# Designing a helical minibinder for a Gracilibacillus UPF0311 protein

A site built mostly from beta strands poses a chemical problem: greasy and aromatic side chains lie among polar groups, and a binder must cover the former without stranding the latter. Here the site belongs to UPF0311 protein SAMN05216179_3199 from Gracilibacillus, and the binder has 72 residues.

Target sequence, possibly one domain of the protein: MELEKIMEVYVECSEPMEIGDTPKGFLRVIPIVGGTFEGSAIKGSVVPGGADWNTVREDGSTEVWARYTLETDDGTLISIINEGVHGSNGEDTIWTHPSFLTPISSRYSWLNEKTLIGKLEPLQVNEGLAVKLHFYCLE

Starting binder: MSEDEEDLSGGAEALALILLILLKKLRQKGIRLNDEDKDELAEELFKLYRENHGVEITEEDKDEFYEFIRRQ

Predicted structure:
Amino acid sequence: MELEKIMEVYVECSEPMEIGDTPKGFLRVIPIVGGTFEGSAIKGSVVPGGADWNTVREDGSTEVWARYTLETDDGTLISIINEGVHGSNGEDTIWTHPSFLTPISSRYSWLNEKTLIGKLEPLQVNEGLAVKLHFYCLE
Amino acid sequence: MSEDEEDLSGGAEALALILLILLKKLRQKGIRLNDEDKDELAEELFKLYRENHGVEITEEDKDEFYEFIRRQ
Repeated sequence: MELEKIMEVYVECSEPMEIGDTPKGFLRVIPIVGGTFEGSAIKGSVVPGGADWNTVREDGSTEVWARYTLETDDGTLISIINEGVHGSNGEDTIWTHPSFLTPISSRYSWLNEKTLIGKLEPLQVNEGLAVKLHFYCLE
Repeated sequence: MSEDEEDLSGGAEALALILLILLKKLRQKGIRLNDEDKDELAEELFKLYRENHGVEITEEDKDEFYEFIRRQ
């Protein structure tokens, strides 16, 4: 049994839209405006228009729930939901669980069946926030 | 965290979230790990911890995590 990296994703984000205090915590919607991804069997771009529903809970933990679309270099569209939580202990790394939906007839359909985890780290850029994701498959 | 105790300390606590996500998905697929598989998964998570933190997880935290993962 082994964790193997299958891709890295660079996600570009824009200014958060703050909803504010809700029954689930302090909610922000962080738009996703672009990016790229690359792995040994798959590569392409991040389609603008998704977002992260980001919640800071009363205990200081942060929940991420992002939904967006990837487009492969050969034009296949792939849906992703990526969710995770990190604690209030000052750790910058967010561990996530990505879920992909690909067309069942595509060469990428193996993503529908894999057990995956993600490592999300924030990046600083001059014009906004970016994040880098590392996705691993459990084999 | 989950229904399991949050009395894990140090590095063992840092890995428990990842483990519970993985086990939930494996169970949804009807996959249950034996103790040897759980030990192998723990070793892979210790490698990920080292890559993320730049230091080895302590032997005490490893022991706690082995006991935690085997209860799952």

All structures, and all verdicts on whether binding rises, falls or holds, come from computation rather than measurement.

At the start, the binder's first helix lies over target V85, W95, H97, T115, I117 and L138. Its second helix reaches the target's N-terminus, T93, W95, Y136 and L138. Each round edits the incumbent, the best design so far.

## Round 1: K to T at position 25, K to S at position 29, L to Y at position 41

This trio, compared with the incumbent, is predicted to reduce affinity sharply. In the starting binder, K25 hydrogen-bonds to target H97, K29 bonds to target T115 and the E113 backbone, and L41 rests on target M1 and L138. The variant cannot be placed reliably, so its contacts are unknown. Threonine and serine may simply lack lysine's reach.

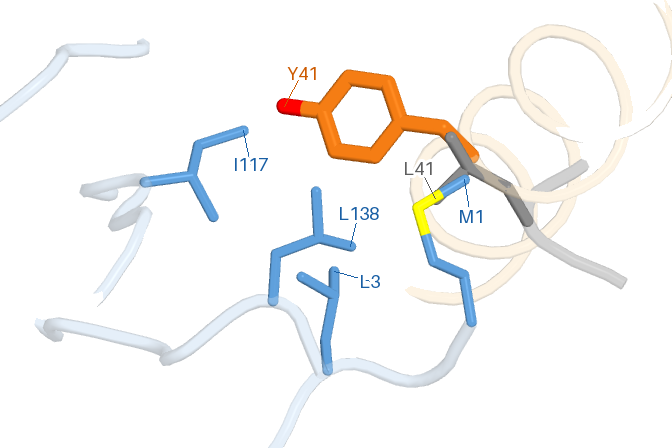
L to Y at position 41 near target M1, L3, I117 and L138, with the old side chain gray, the new one orange and target residues blue. Dashes in these pictures mark polar contacts in a single prediction; some don't hold up in repeat predictions, and the text doesn't count them.

## Round 2: E to I at position 5, I to V at position 18, N to F at position 52, H to E at position 53

If we introduce these edits, we expect tighter binding. On the second helix, N52 bonded to target T93 and touched W95, whereas F52 lies against target K119, H134 and Y136. E53 forms a salt bridge with that lysine, where H53 only grazed target E91. V18 keeps target W95 and I117 and adds V85, while loop position 5 stays out of contact. A ring beside an acid plausibly suits both the lysine's carbon chain and its charge, though no edit is isolated. This variant becomes the incumbent.

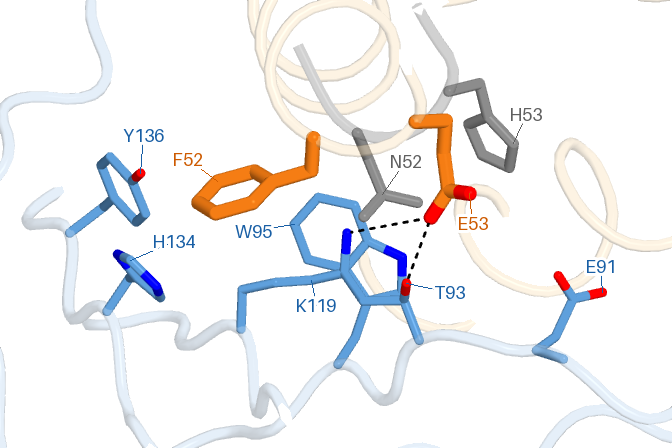
N to F at position 52 and H to E at position 53, near target T93, K119, H134 and Y136.

## Round 3: E to N at position 13, K to H at position 25, K to Q at position 29, E to N at position 44

Following these edits, the modelled complex is far less stable, with no dependable arrangement. The incumbent's E13 bonds to target S88 and N89, K25 leans on target H97 and T115, and K29 and E44 bond to the backbone of target E113 and L3, respectively. Every replacement is shorter and gives up a full charge, which may loosen several attachments at once.

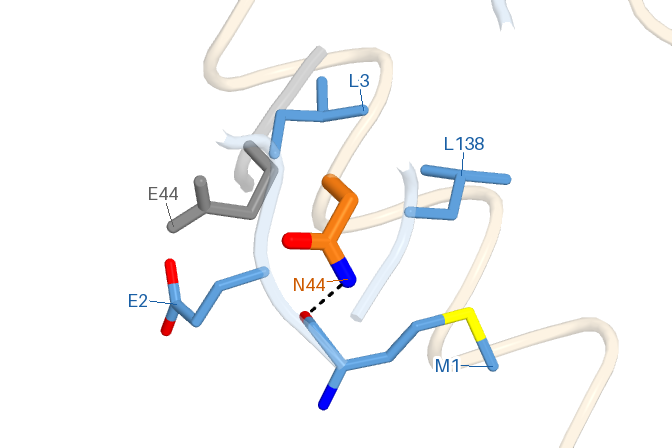
E to N at position 44, near target M1, E2 and L3.

## Round 4: L to M at position 41, E to Q at position 44, F to L at position 52

This variant is predicted to lose much of its affinity, and its placement is uncertain. All these edits fall on the second helix, where L41 meets target M1, E44 bonds to the target L3 backbone, and F52 covers target K119, H134 and Y136. They look conservative, but glutamine drops a charge and leucine drops a flat aromatic face.

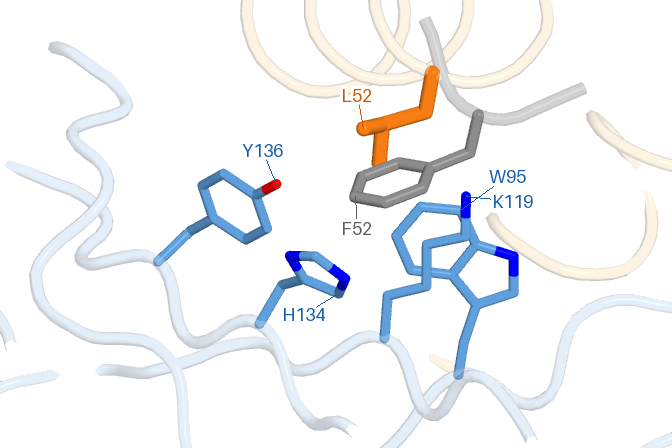
F to L at position 52, near target K119, H134 and Y136.

## Round 5: L to Q at position 17, L to I at position 33, L to Y at position 48

As a variant of the incumbent, this design is a much weaker predicted binder. The original leucines touch the target at V85 (position 17), M1 (position 33), and L3, W95 and Y136 (position 48). No trustworthy complex emerges, so we can only suspect that tyrosine crowds its neighbours or that glutamine is too polar beside a valine.

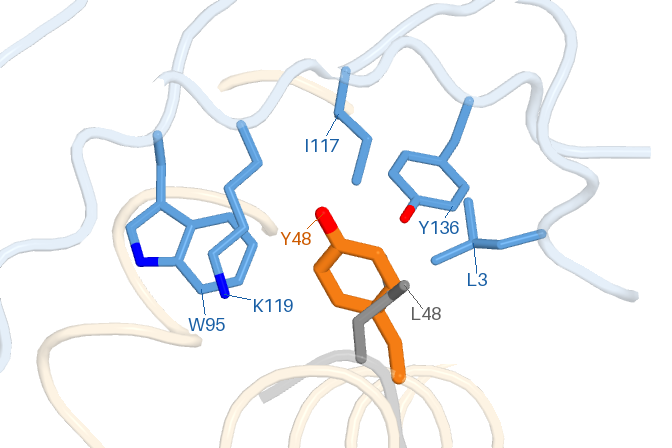
L to Y at position 48, near target L3, W95 and Y136.

## Round 6: E to R at position 13, L to A at position 41, E to A at position 44, F to L at position 52

These changes are made to the binder, and the computed outcome is a steep decline. R13 reverses the charge facing target S88 and N89, while the other edits trim side chains that meet the target's N-terminus and Y136 region. The variant finds no convincing fit, perhaps because its second helix has too little left to grip with.

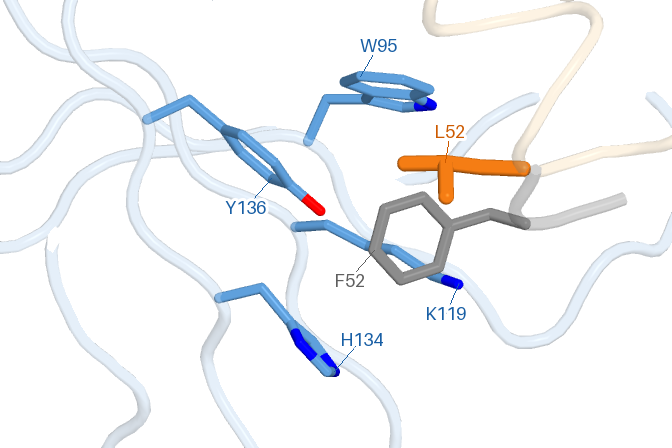
F to L at position 52, beside target W95, K119, H134 and Y136.

## Round 7: K to S at position 25, L to F at position 26, L to F at position 41

This set, compared with the incumbent, is predicted to reduce affinity. S25 bonds to target H97 but gives up the lysine's contact with T115. F26 moves from target L138 to T115, while F41 adds L138 to its M1 contact. Meanwhile, binder V18 loses target V85 and I117, suggesting that the larger rings may shift the first helix.

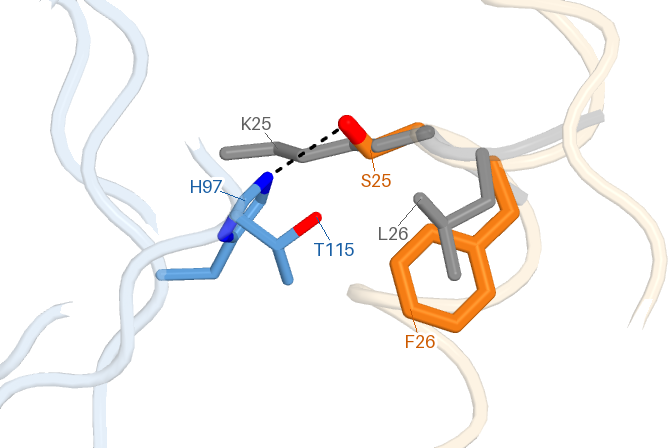
K to S at position 25 and L to F at position 26 near target H97 and T115, with the old binder laid onto the new pose.

## Round 8: I to K at position 31

If we introduce this lysine, the prediction is much tighter binding. Neither residue at this loop position steadily touches the target. Elsewhere, binder Y49 gains a hydrogen bond to target E91, but E53 approaches that same acid and E13 loses its bond to target N89. These contacts do not explain so large a gain, although lysine may suit an exposed loop better. The edit joins the incumbent.

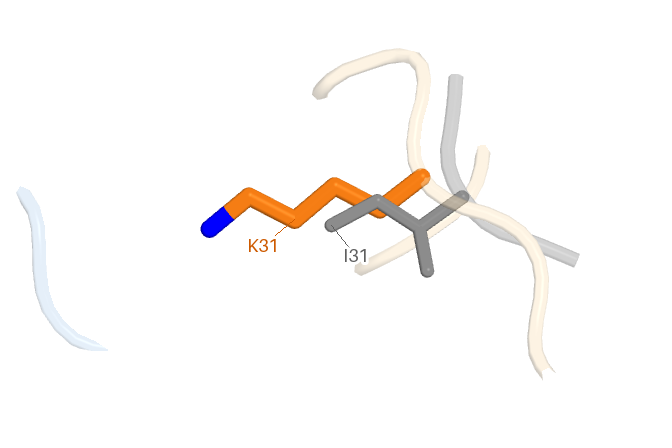
I to K at position 31, with no target residue close enough to draw.

## Round 9: A to E at position 14, K to R at position 24, K to Q at position 25

Following these first-helix edits, the complex is predicted to be more stable. A14 hardly reached the target, whereas E14 touches target H86, hydrogen-bonds to W95 and pairs with K119. Q25 keeps the bond to target H97 and trades a backbone bond at P98 for one at L116, a role suited to an amide that both donates and accepts. R24 only brushes target H97. The credit cannot be divided, and all three edits carry forward.

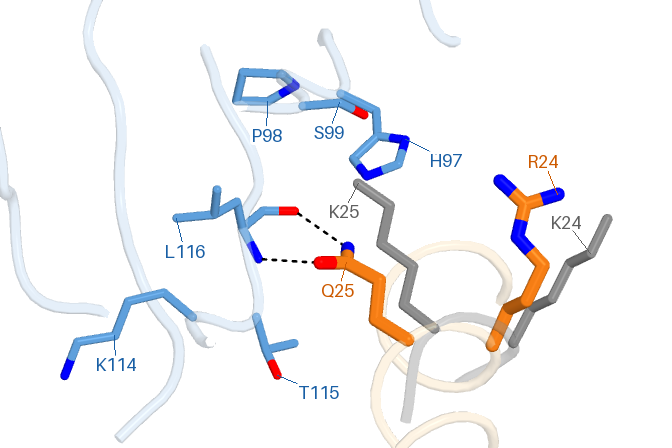
K to Q at position 25 and K to R at position 24, near target H97, P98, T115 and L116.

## Round 10: D to E at position 4, L to A at position 22, V to K at position 55

This variant is expected to lose affinity heavily. A22 still touches target I117, but offers far less nonpolar surface than leucine. Loop residue K55 gains a salt bridge with target E91, and position 4 remains out of contact. Binder E14 also loses target W95 and K119. Thinner packing may outweigh the new ion pair, and the incumbent stays.

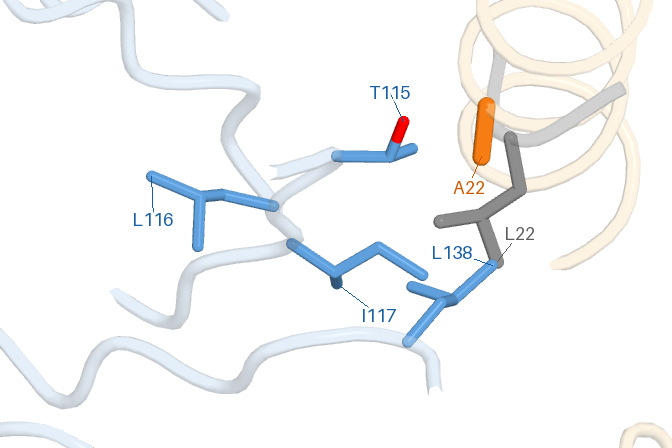
L to A at position 22, near target T115, L116, I117 and L138.

## Round 11: L to S at position 22, F to I at position 52, E to K at position 53

Relative to the incumbent, this design is a far weaker binder in the model. S22 scarcely reaches target I117, which leucine covered. I52 picks up target W95 but leaves H134 and Y136, and K53 pairs with target E91 instead of K119. Binder Q25 also loses target L116. Together with round 10, this hints that position 22 needs nonpolar bulk.

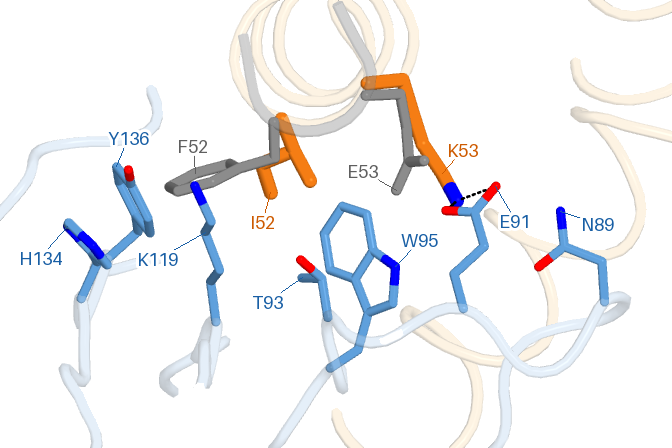
F to I at position 52 and E to K at position 53, near target E91, K119, H134 and Y136.

## Round 12: V to T at position 18, E to D at position 40, L to I at position 48, F to H at position 52

With these changes made, the predicted outcome is a decline. T18 brings a hydroxyl to the greasy patch at target W95 and I117, and the shorter D40 loses glutamate's bond to the target M1 backbone. I48 keeps leucine's partners. H52 hydrogen-bonds to target Y136 but loses T93, and binder E14 leaves target W95 and K119. The added polarity may fit these surfaces poorly.

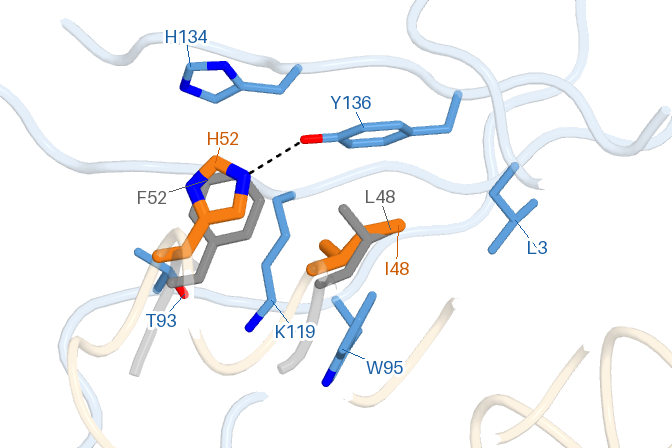
F to H at position 52 and L to I at position 48, near target L3, W95, H134 and Y136.

## Round 13: E to L at position 53

This edit, compared with the incumbent, is predicted to lower affinity. E53 bonded to target T93 and formed a salt bridge with K119, while leucine can do neither and merely skims target E91. Other contacts shift too, but this lone edit gives the clearest evidence that the acid contributes.

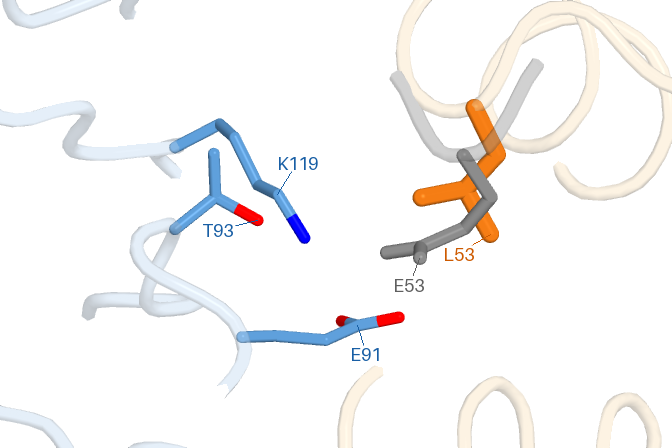
E to L at position 53, near target E91, T93 and K119.

## Round 14: Y to H at position 49

If we introduce this histidine, we expect roughly steady binding. Either ring only grazes target W95. Binder E14 loses its links to target W95 and K119 without evident cost, a warning against blaming that loss for other declines. The incumbent keeps Y49.

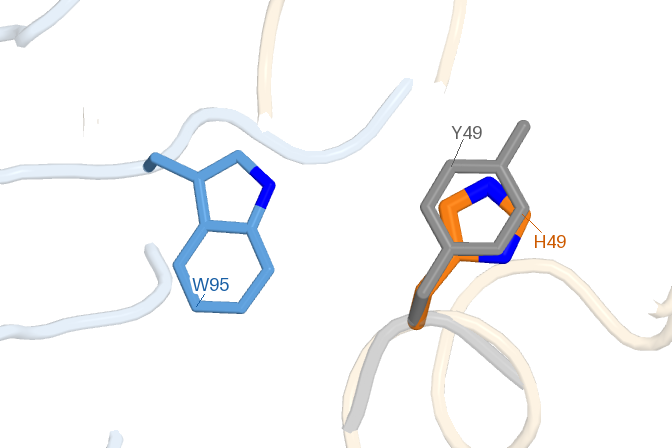
Y to H at position 49, near target W95.

## Round 15: E to K at position 14, L to F at position 26, L to M at position 33

Following these edits, the computed complex is much less stable. K14 retains only a faint touch on target W95, and its charge may be unwelcome near target K119. F26 keeps target T115 and L138 and adds M1, which M33 touches just as leucine did. Binder K29 loses its bond to the target K114 backbone. As in round 7, a larger ring at position 26 accompanies a loss.

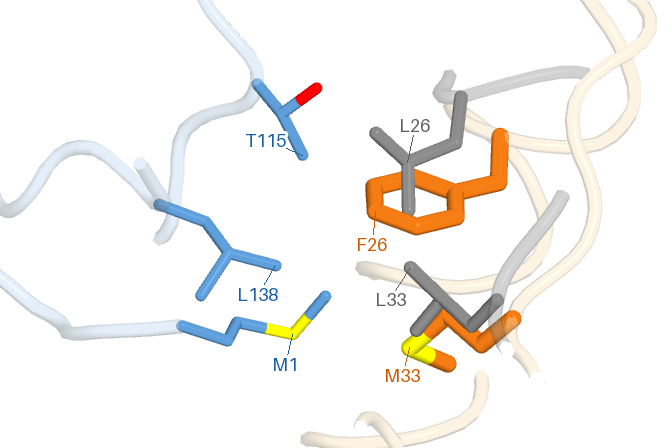
L to F at position 26 and L to M at position 33, near target M1, T115 and L138.

## Round 16: V to H at position 18, R to K at position 24, Q to K at position 25, E to P at position 56

This variant is predicted to lose affinity. H18 gains a bond to target H97 but leaves I117. K25 forfeits glutamine's bonds to target H97 and L116, while K24 and the loop residue P56 make no lasting contact. The result fits a preference for a nonpolar residue at 18 and an amide at 25, without separating them.

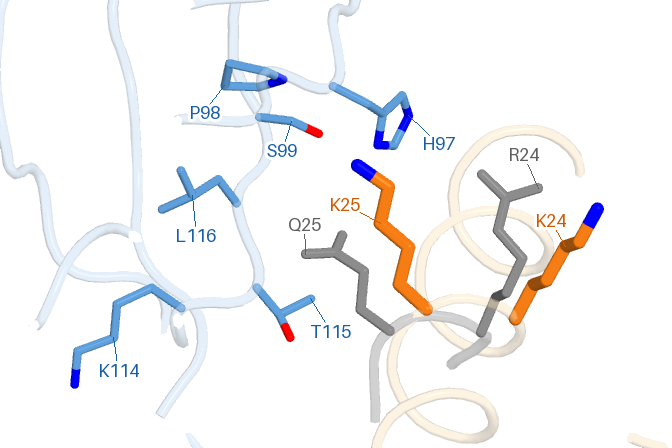
Q to K at position 25 and R to K at position 24, near target H97, T115 and L116.

## Round 17: Q to K at position 25, R to Q at position 27, L to A at position 41, F to L at position 52

As a variant of the incumbent, this design is expected to bind far more weakly. K25 keeps only target T115, again losing the amide's hydrogen bonds. L52 retains target K119 and gains W95, but abandons T93, H134 and Y136. A41 still touches target L138, and position 27 stays clear of the target. Both helices probably lose grip.

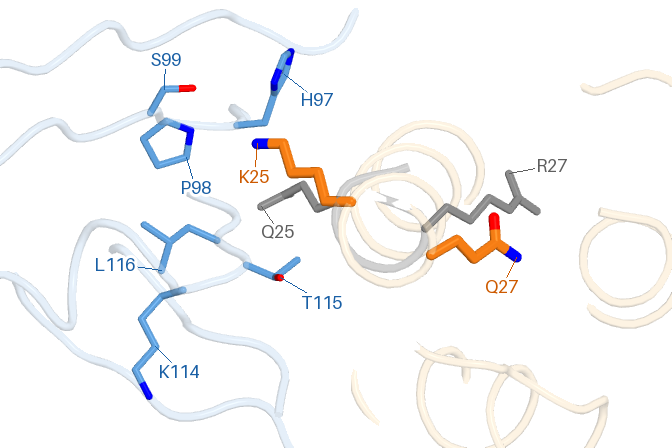
Q to K at position 25 and R to Q at position 27, near target H97, T115 and L116.

## What this target wants

The best design is the round 9 incumbent, which carries the edits of rounds 2, 8 and 9. It has a confidently modelled interface and far better predicted binding than the start.

Final binder: MSEDIEDLSGGAEELALVLLILLRQLRQKGKRLNDEDKDELAEELFKLYREFEGVEITEEDKDEFYEFIRRQ

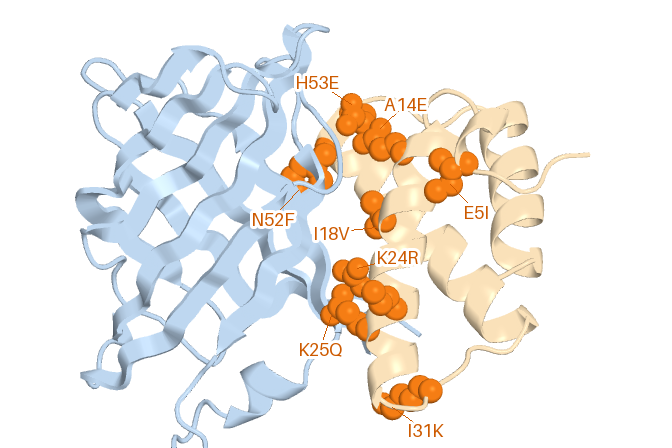
The whole final complex, with the target pale blue, the binder pale orange and side chains that differ from the start as orange spheres.

The predictions favor an aliphatic centre: binder V18 and L22 over target W95 and I117, I21 over V85 and H97, L26 and L41 over L138, and L48 between L3, W95 and Y136. They favor phenylalanine at position 52, against target K119, H134 and Y136.

Around this centre, they favor an acid at binder position 53 for target K119, with weaker support for another at 14. Binder Q25 serves target H97 and the L116 backbone, K29 reaches target E113 to T115, and E40 and E44 hold the target's N-terminal backbone. Lysine is preferred to isoleucine at binder position 31, despite making no steady contact.

The predictions argue against shrinking position 22, making 18 polar, enlarging 26, replacing L41 or F52, and placing lysine at 14 or 53. Most of these cautions come from grouped edits, so they are less certain than the single-edit lessons at positions 31 and 53.